Designing a minibinder against a lipocalin-like protein

The target is a lipocalin-like domain-containing protein from Sphingobacteriales, possibly one domain of a longer chain. Its site is a face of β-strands bordered by loops, and a 63-residue binder lays two helices across it.

Target sequence: MKIFKNLMVAFLLFGALSACKKSEGGDTQIGSGSMSAKVDGKDWTAGLAVQASKAGGVLALGGTGNGAQININIIAYSGPKSYPLGGPATGINPNQAIYTITNPLPPVAYNTMVGLGNGSLNVTKDEGGYVEGTFSYTARNQAGVTVTITDGKFKAKVQ

Starting binder: MKAEELKEHIEGLKAIEERLDKEYEEAKAKGDPAGALYFDGQRYSIRSFRRALERMLKELEAQ

Folding the sequences together gives this model.
Amino acid sequence: MKIFKNLMVAFLLFGALSACKKSEGGDTQIGSGSMSAKVDGKDWTAGLAVQASKAGGVLALGGTGNGAQININIIAYSGPKSYPLGGPATGINPNQAIYTITNPLPPVAYNTMVGLGNGSLNVTKDEGGYVEGTFSYTARNQAGVTVTITDGKFKAKVQ
Amino acid sequence: MKAEELKEHIEGLKAIEERLDKEYEEAKAKGDPAGALYFDGQRYSIRSFRRALERMLKELEAQ
Repeated sequence: MKIFKNLMVAFLLFGALSACKKSEGGDTQIGSGSMSAKVDGKDWTAGLAVQASKAGGVLALGGTGNGAQININIIAYSGPKSYPLGGPATGINPNQAIYTITNPLPPVAYNTMVGLGNGSLNVTKDEGGYVEGTFSYTARNQAGVTVTITDGKFKAKVQ
Repeated sequence: MKAEELKEHIEGLKAIEERLDKEYEEAKAKGDPAGALYFDGQRYSIRSFRRALERMLKELEAQ
């Protein structure tokens, strides 16, 4: 509870400042690359930041912009191929996709883990220090509301 | 999934988390609110995923 409240306060302050300074389209301020999708049919772009991280067989993607962020976390990463996201509540597939609304506050997060949703990440290129591909998924928040992410595209520099 | 493989993934997540924690603190220190917002969200996502894998490891080792 205390950690959640501190996170919400931090997002409120930074989200308001970022909304005032953002421009539509173009490259990001942090990291290098692009990420976009349709969120319940509406265009979303990661105008603030796009990055990837690799370590210990994990690929982690993050994109932030338009008052929201998308995160996709993959274990047993082995280069270009399709990776399933979420799945049955049995915990067999721990790969995770998240969509978090950070503006307006309080944050609302939609997750694929533990049977809340499912989808895929398709990595099409992994070369030159970048990973590139597509994604789509459905996810649910704690109230049981579903979000549908379609036409996901990314190109992210691996840090 | 083998416990050894899962442990490797957890150690990878810890390394990513440490970098993001440092980047978050650096962004705050230099007054970069856009960077702080991004790294805070990223480190939260990584920490949440690591904790989920640690739960899976505990369950796997309890069988």

All structures here are computed, and each outcome reflects how a prediction rates the interface, with nothing measured. Every design alters the parent sequence, meaning the best so far, and changes always refer to binder residues.

1. Q: What follows from I16A, A34R, I46E and M56L? I16 rests on target S53 and A55, A34 has no steady partner, I46 grazes target A60 and N73, and M56 meets target P94. A: The design ranks far worse, with no reliable placement on the target. Shrinking I16 or putting charge at 46 may spoil nonpolar packing.

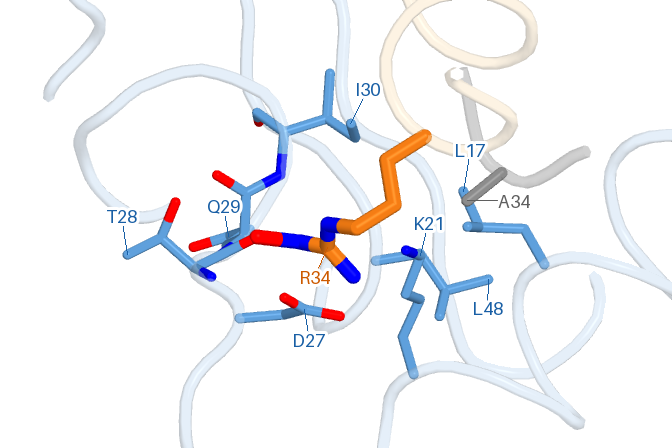
A34R near target K21, D27 and I30, with the old side chain gray, the new one orange and target residues blue. The close-ups each come from a single predicted structure, whose polar contacts are dashed; the text goes by what most predictions agree on, which may be fewer bonds.

2. Q: What does Y38F do alone? Y38, on the second helix, lies against target I30, A49, Q51 and T64 and hydrogen-bonds to Q51. A: It is predicted to strengthen binding and enters the parent sequence. F38 keeps target I30, A49 and Q51, trades T64 for G62 and gives up the hydrogen bond. The ring apparently matters more here than the hydroxyl, which may not repay the cost of shedding water.

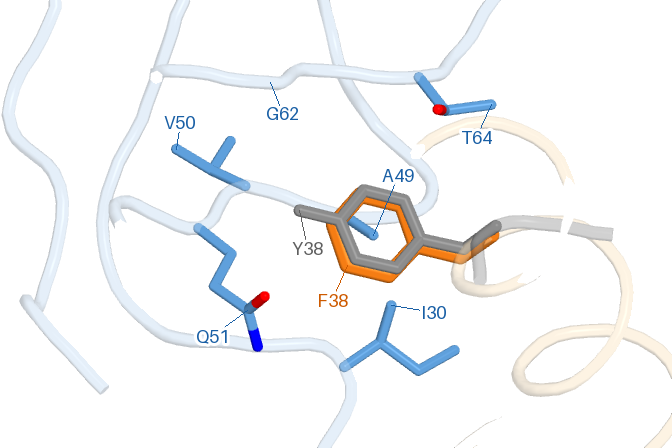
Y38F with target I30, A49, Q51, G62 and T64.

3. Q: How do H9Y, R19K and F49L fare? H9 sits among target G57, V58, I75 and A76, bonding to the G56 and A76 backbone. R19 bonds to target S53, and F49 covers target N73, I75, P94 and Q96. A: The set is predicted to be tolerated, ranking about level, and is not kept. Y9 loses the backbone bonds, K19 still bonds to S53, and L49 touches target P94 and M113. Wider contact by binder I16 may offset the losses.

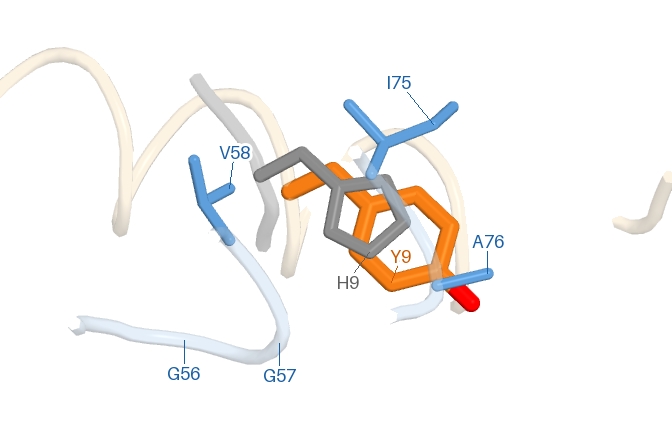
H9Y with target G56, G57, V58, I75 and A76.

4. Q: What about M1G, I16G, F38E and G41Y? M1 touches target I75, I16 meets target S53 and A55, F38 covers the patch around target A49, and G41's backbone bonds to target Q69. A: Predicted binding weakens greatly, and no dependable complex emerges. Removing two nonpolar side chains and replacing a ring with a charge could explain it, so Y41 cannot be judged separately.

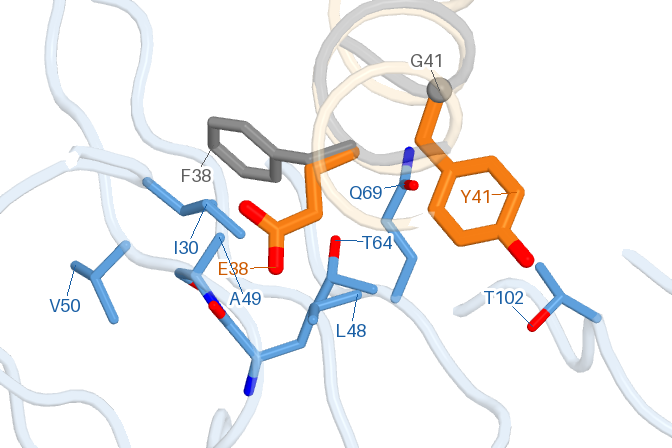
F38E and G41Y with target I30, A49, T64, Q69 and T102.

5. Q: Where do E5M, F38V, F49W and L53A lead? E5 has no lasting contact, F38 lies over target A49 and G62, and F49 and L53 share target P94. A: This design ranks far worse, its position on the target uncertain. Valine and alanine may leave gaps, while tryptophan may crowd the P94 loop.

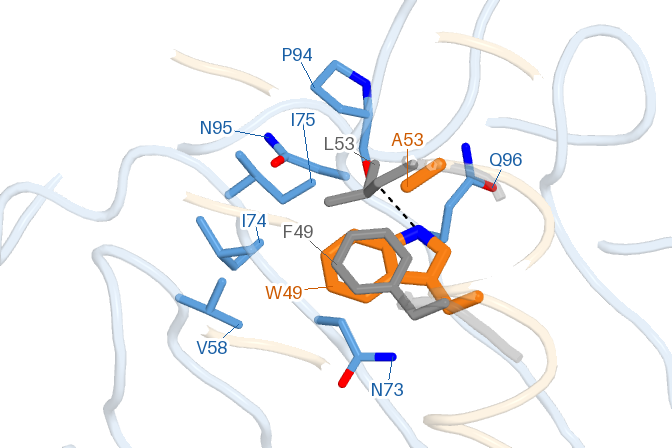
F49W and L53A with target N73, I75, P94 and Q96.

6. Q: What happens with H9V, F38W, Q42Y and F49Y? H9 bonds to the target backbone at G56 and A76, F38 lies by target Q51, Q42 bonds to target N71, and F49 spans target N73 to Q96. A: The combination is predicted to be severely damaging and yields no trustworthy arrangement. Three enlarged side chains along one helix face may be more than the sheet accommodates.

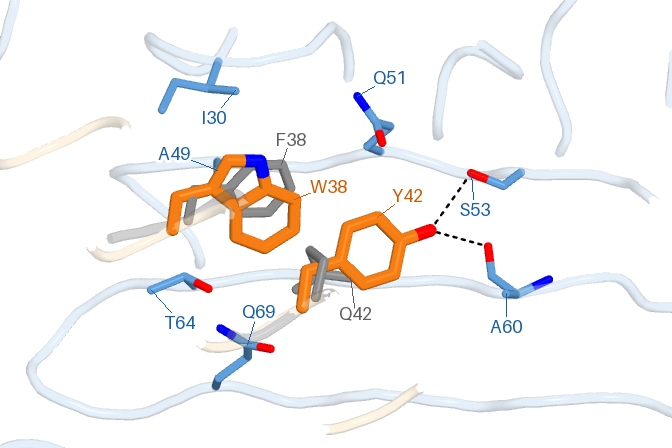
F38W and Q42Y with target I30, A49, Q51, A60 and Q69.

7. Q: How do E8D, R19K and F38Y compare with the parent sequence? E8 leans on target G56, R19 bonds to target S53, and F38 contacts target I30, A49, Q51 and G62. A: They rank worse. The shorter D8 hardly reaches G56, K19 bonds instead to the backbone of target Q159, and Y38 regains its bond to Q51. Since this reverses design 2, the hydroxyl is a plausible contributor.

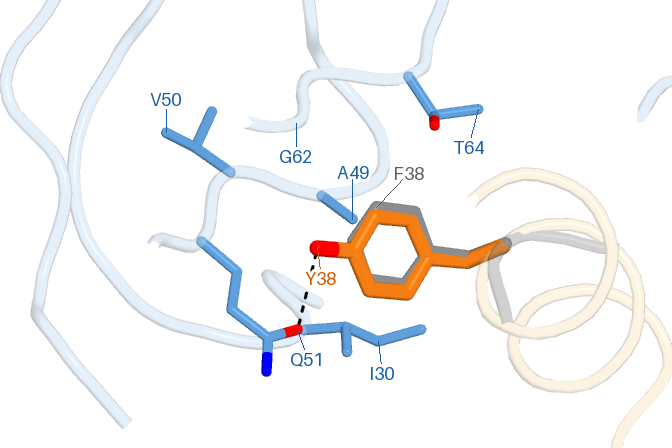
F38Y with target I30, A49, Q51, G62 and T64.

8. Q: What comes of I16L, F38L and Q42E? I16 touches target S53 and A55, F38 reaches from target I30 to G62, and Q42 bonds to target N71. A: Binding is predicted to weaken sharply. L16 keeps both partners, but L38 retains only target A49 and Q51, and E42 bonds to Q51 instead of N71. Leucine probably covers too little of the surface that suits a flat ring.

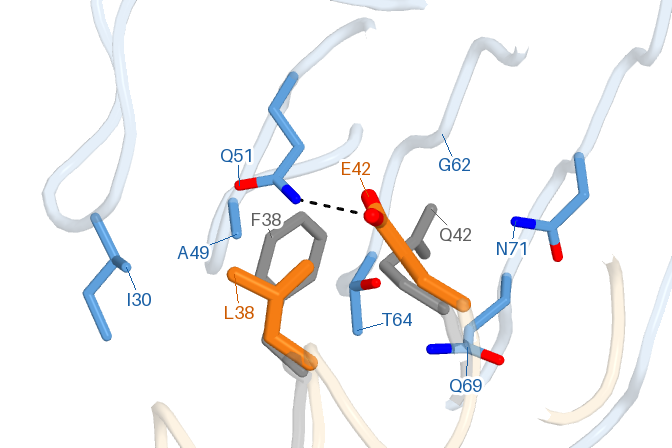
F38L and Q42E with target I30, A49, Q51, G62 and N71.

9. Q: What do H9Y, G12I, L20H and F39Q do together? H9 bonds to the target backbone at G56 and A76, G12 skims target A55 and G56, and L20 and F39 brush target Q51. A: They rank far worse, and the binder shifts. Y9 keeps a bond to A76 and I12 presses on G56, while H20 and Q39 contribute little contact. Binder I16 and R19 both lose target S53, perhaps because bulk at 12 displaces the first helix.

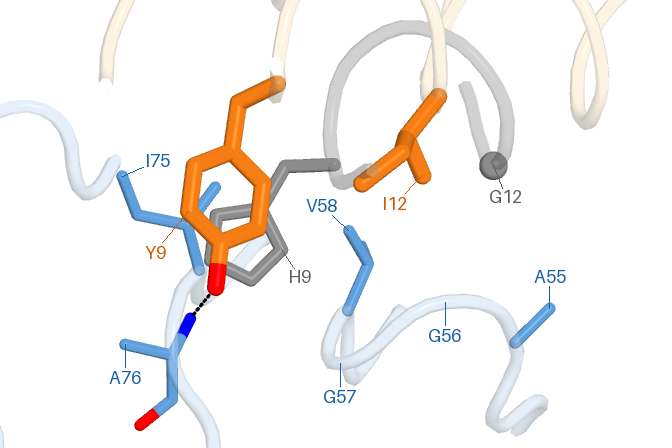
H9Y and G12I with target A55, G56, V58, I75 and A76.

10. Q: What is the effect of Q42F, I46V and F49L? Q42 bonds to target N71, I46 grazes target A60 and N73, and F49 covers target N73, I75, P94 and Q96. A: The trio is predicted to be advantageous and becomes the parent sequence. F42 spreads over target Q51, A60, L61 and G62, V46 remains marginal, and L49 holds N73 and P94. Small target residues such as A60 and G62 likely leave room for a ring, though no change is isolated.

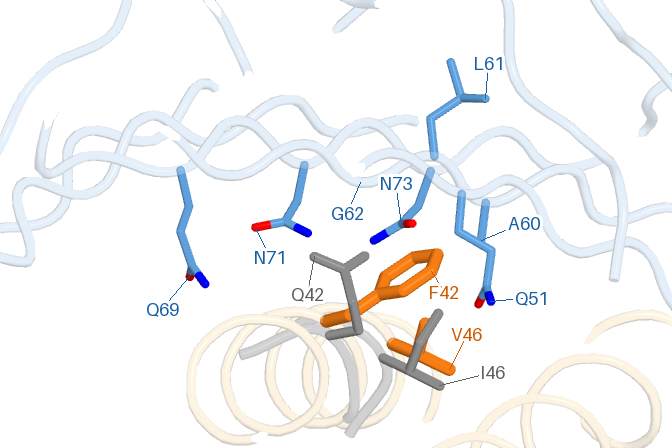
Q42F and I46V with target Q51, A60, L61, G62, N71 and N73.

11. Q: How does the interface respond to E23M, G35P and F42I? E23 brushes target Q51, G35 has no steady partner, and F42 covers target Q51 and A60 to G62. A: The design ranks much worse. M23 adds little and P35 reaches target I30, but I42 keeps only G62 of the ring's partners, alongside a backbone bond to target Q69. Lost coverage is a likely cause, and proline may also strain the helix.

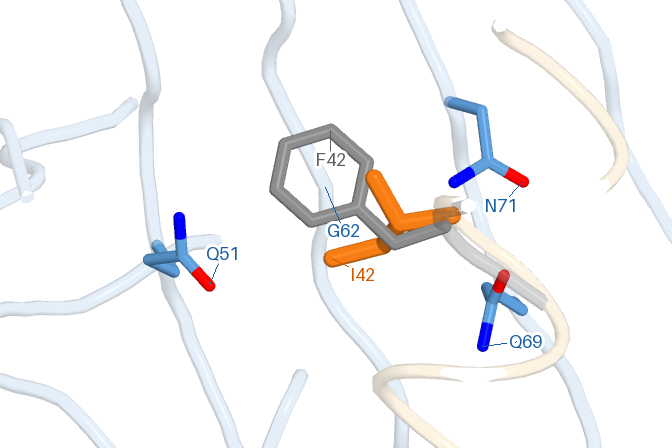
F42I with target Q51, G62, Q69 and N71.

12. Q: And L13E, F39Y and G41Q? L13 rests on target V58, F39 brushes target Q51, and G41 lies just within reach of target Q69 and N71. A: These are predicted to be heavily damaging, leaving the binding geometry unresolved. A carboxylate beside nonpolar V58 is one possible reason.

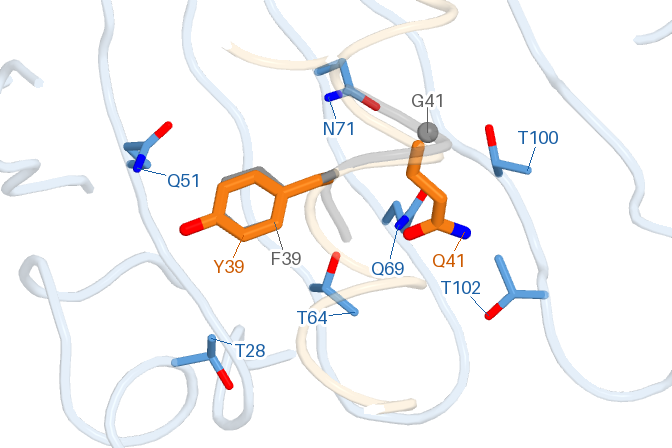
G41Q and F39Y with target Q51, T64, Q69, N71 and T102.

13. Q: What does H9Y do on its own? H9 contacts target G57, I75 and A76 and bonds to the G56 and A76 backbone. A: Predicted binding is essentially unchanged, and the parent sequence stays. Y9 keeps the three contacts without either hydrogen bond, which suggests those bonds are dispensable when a ring fills the space.

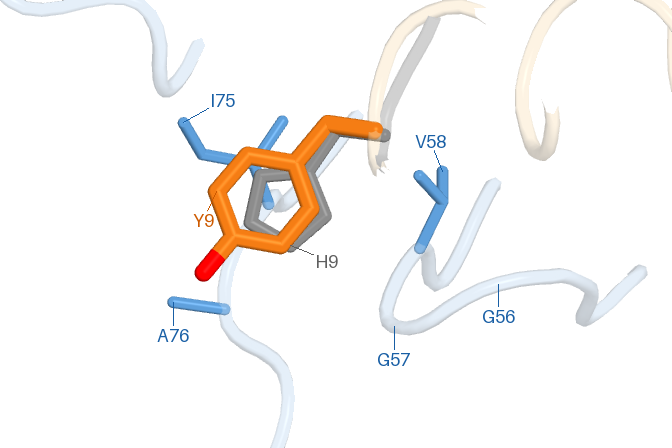
H9Y with target G56, G57, V58, I75 and A76.

14. Q: What results from L37V, F38Y and F42Q? L37 touches target T102 and bonds through its backbone to target Q69, F38 covers target A49, Q51 and G62 to T64, and F42 lies over target A60 to G62. A: The design ranks worse. V37 keeps T102 and Y38 stays broadly in contact, while Q42 exchanges the ring's packing for hydrogen bonds to target Q69 and N71. As in design 10, ring coverage seems preferable at 42.

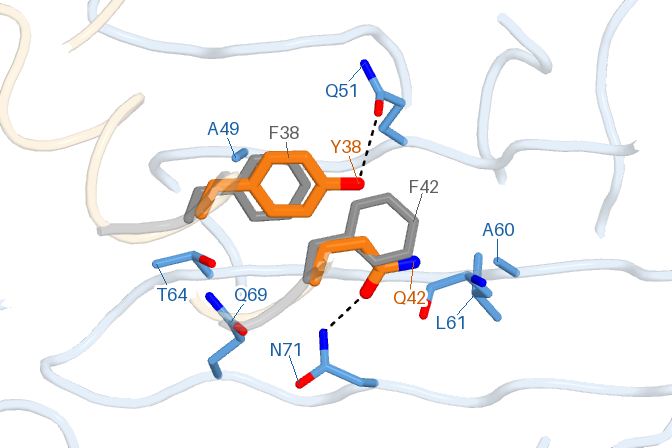
F38Y and F42Q with target A49, Q51, A60, L61 and N71.

15. Q: How do G12F, F42H and S45T turn out? G12 skims target A55 and G56, F42 covers target Q51 and A60 to G62, and S45 touches target N71 and bonds to N73. A: A large weakening of binding is predicted, with no credible docking. Bulk at 12 is again suspect, although a more polar ring at 42 or a branched residue at 45 could contribute.

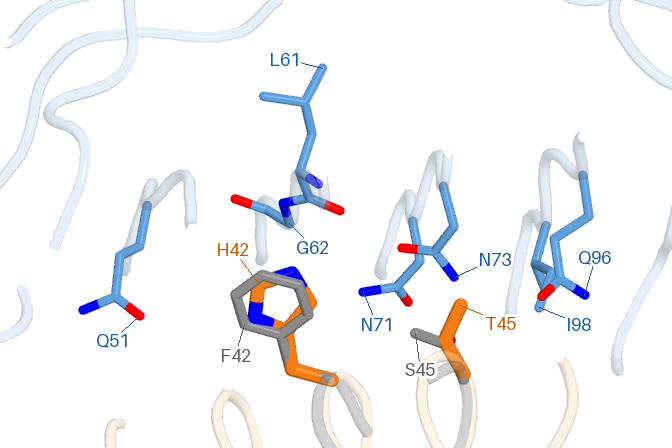
F42H and S45T with target Q51, G62, N71 and N73.

16. Q: What do H9Y, L13A, R19K and G41Y bring? H9 bonds to the target backbone at G56 and A76, L13 rests on target V58, R19 bonds to target Q51 and S53, and G41 has only glancing contact with target Q69 and N71. A: This design ranks better, and all four changes join the parent sequence. Y9 sits as in design 13, A13 nearly leaves V58, and K19 bonds to the backbone of target Q159. Y41 reaches target F11, T100, T102 and P107. That added surface is the likeliest gain, though it is not tested alone.

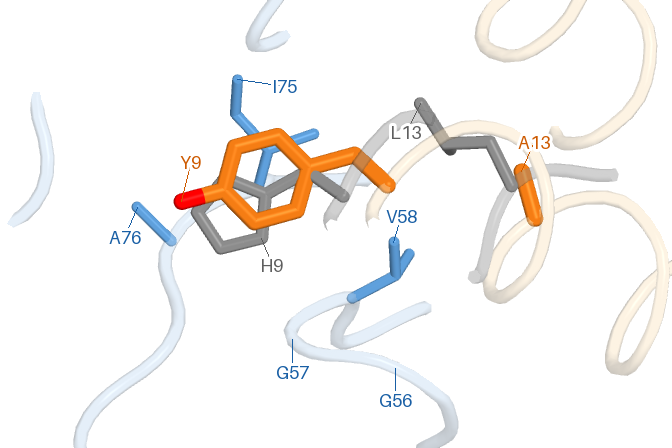
H9Y and L13A with target G56, G57, V58, I75 and A76.

17. Q: What follows from F38Y, Y41H, A52N and R55N? F38 spans target I30, A49 to Q51, G62 to T64 and Q69, Y41 meets target F11, T100, T102 and P107, and A52 and R55 have no steady partners. A: The changes are predicted to be tolerated, with no clear gain, and are not kept. H41 retains T102 and P107, and both asparagines stay free. Y38 now bonds to the backbone of target Q51 and G62, which may compensate for burying its hydroxyl.

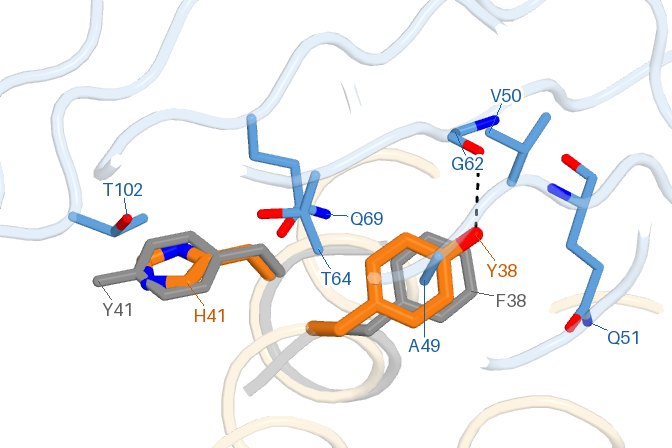
F38Y and Y41H with target A49, Q51, G62, Q69 and T102.

18. Q: How do A13L, I16R and R51L fare? A13 grazes target V58, I16 nestles among target S53, K54, A55, V58 and A60, and binder R51 makes no lasting contact. A: They rank far worse. L13 regains V58 and L51 stays free, while R16 bonds to target Q51 and S53 but abandons the other partners. Earlier parent sequences carry L13, so losing isoleucine's compact nonpolar fit is the more probable cause.

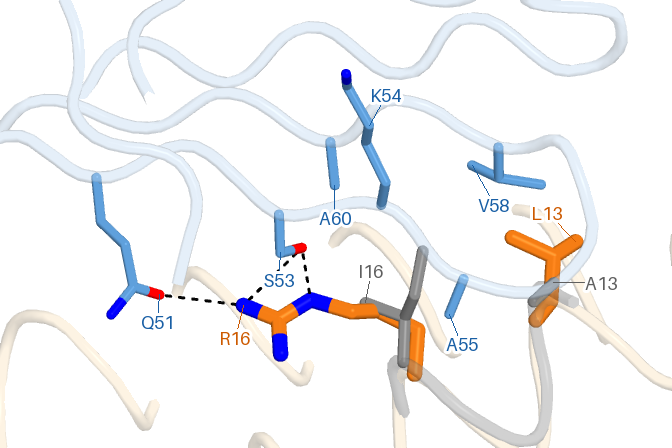
I16R and A13L with target Q51, S53, A55, V58 and A60.

19. Q: What about D40W, F42L, V46L and S48V? F42 covers target Q51 and A60 to G62, while D40 brushes target F11 and F14, V46 target A60 and N73, and S48 target Q96. A: Binding is predicted to weaken. W40 finds no partner, V48 stays peripheral, and L42 only skims the sheet. L46 settles against A60 and N73, apparently too little to make up for the ring.

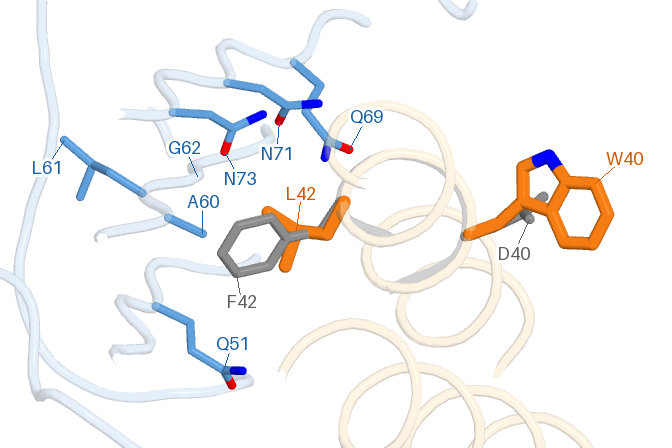
F42L and D40W with target Q51, A60, L61, G62 and N71.

The best overall is design 16, which ranks far better than the start and has a confidently predicted interface. It carries H9Y, L13A, R19K, Y38F, G41Y, Q42F, I46V and F49L.

Final binder: MKAEELKEYIEGAKAIEEKLDKEYEEAKAKGDPAGALFFDYFRYSVRSLRRALERMLKELEAQ

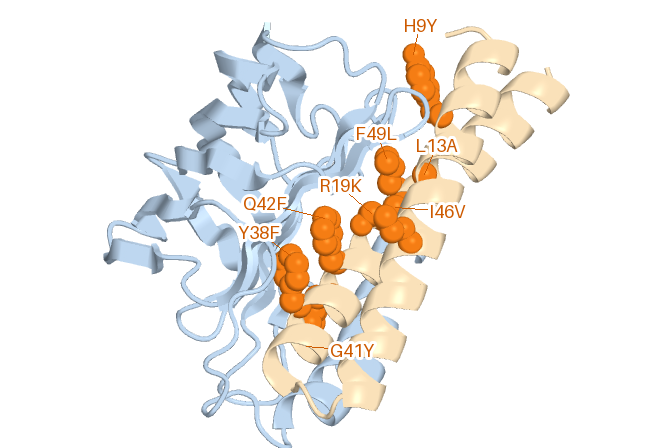
The final complex, with the target pale blue, the binder pale orange and side chains that differ from the start as orange spheres.

What does this target want? The predictions favor flat rings on the second helix: phenylalanine at binder 38 over target A49 and G62 to T64, phenylalanine at 42 over target A60 to G62, and tyrosine at 41 toward target T102 and P107. Tyrosine at 38 and histidine at 41 are tolerated together in one setting. Binder S45 supplies hydrogen bonds to target N73, and nonpolar L49, L53 and M56 surround target P94. On the first helix, the favored designs have isoleucine at 16 against target A55 and V58, glycine at 12, and histidine or tyrosine at 9 beside target I75.

The predictions argue against aliphatic replacements at 38 or 42, bulk at 12, and charge at 13, 16, 38, 42 or 46. Most of this evidence comes from combined changes, so individual assignments remain inferences. Across the site, close nonpolar coverage is generally favored over an extra hydrogen bond.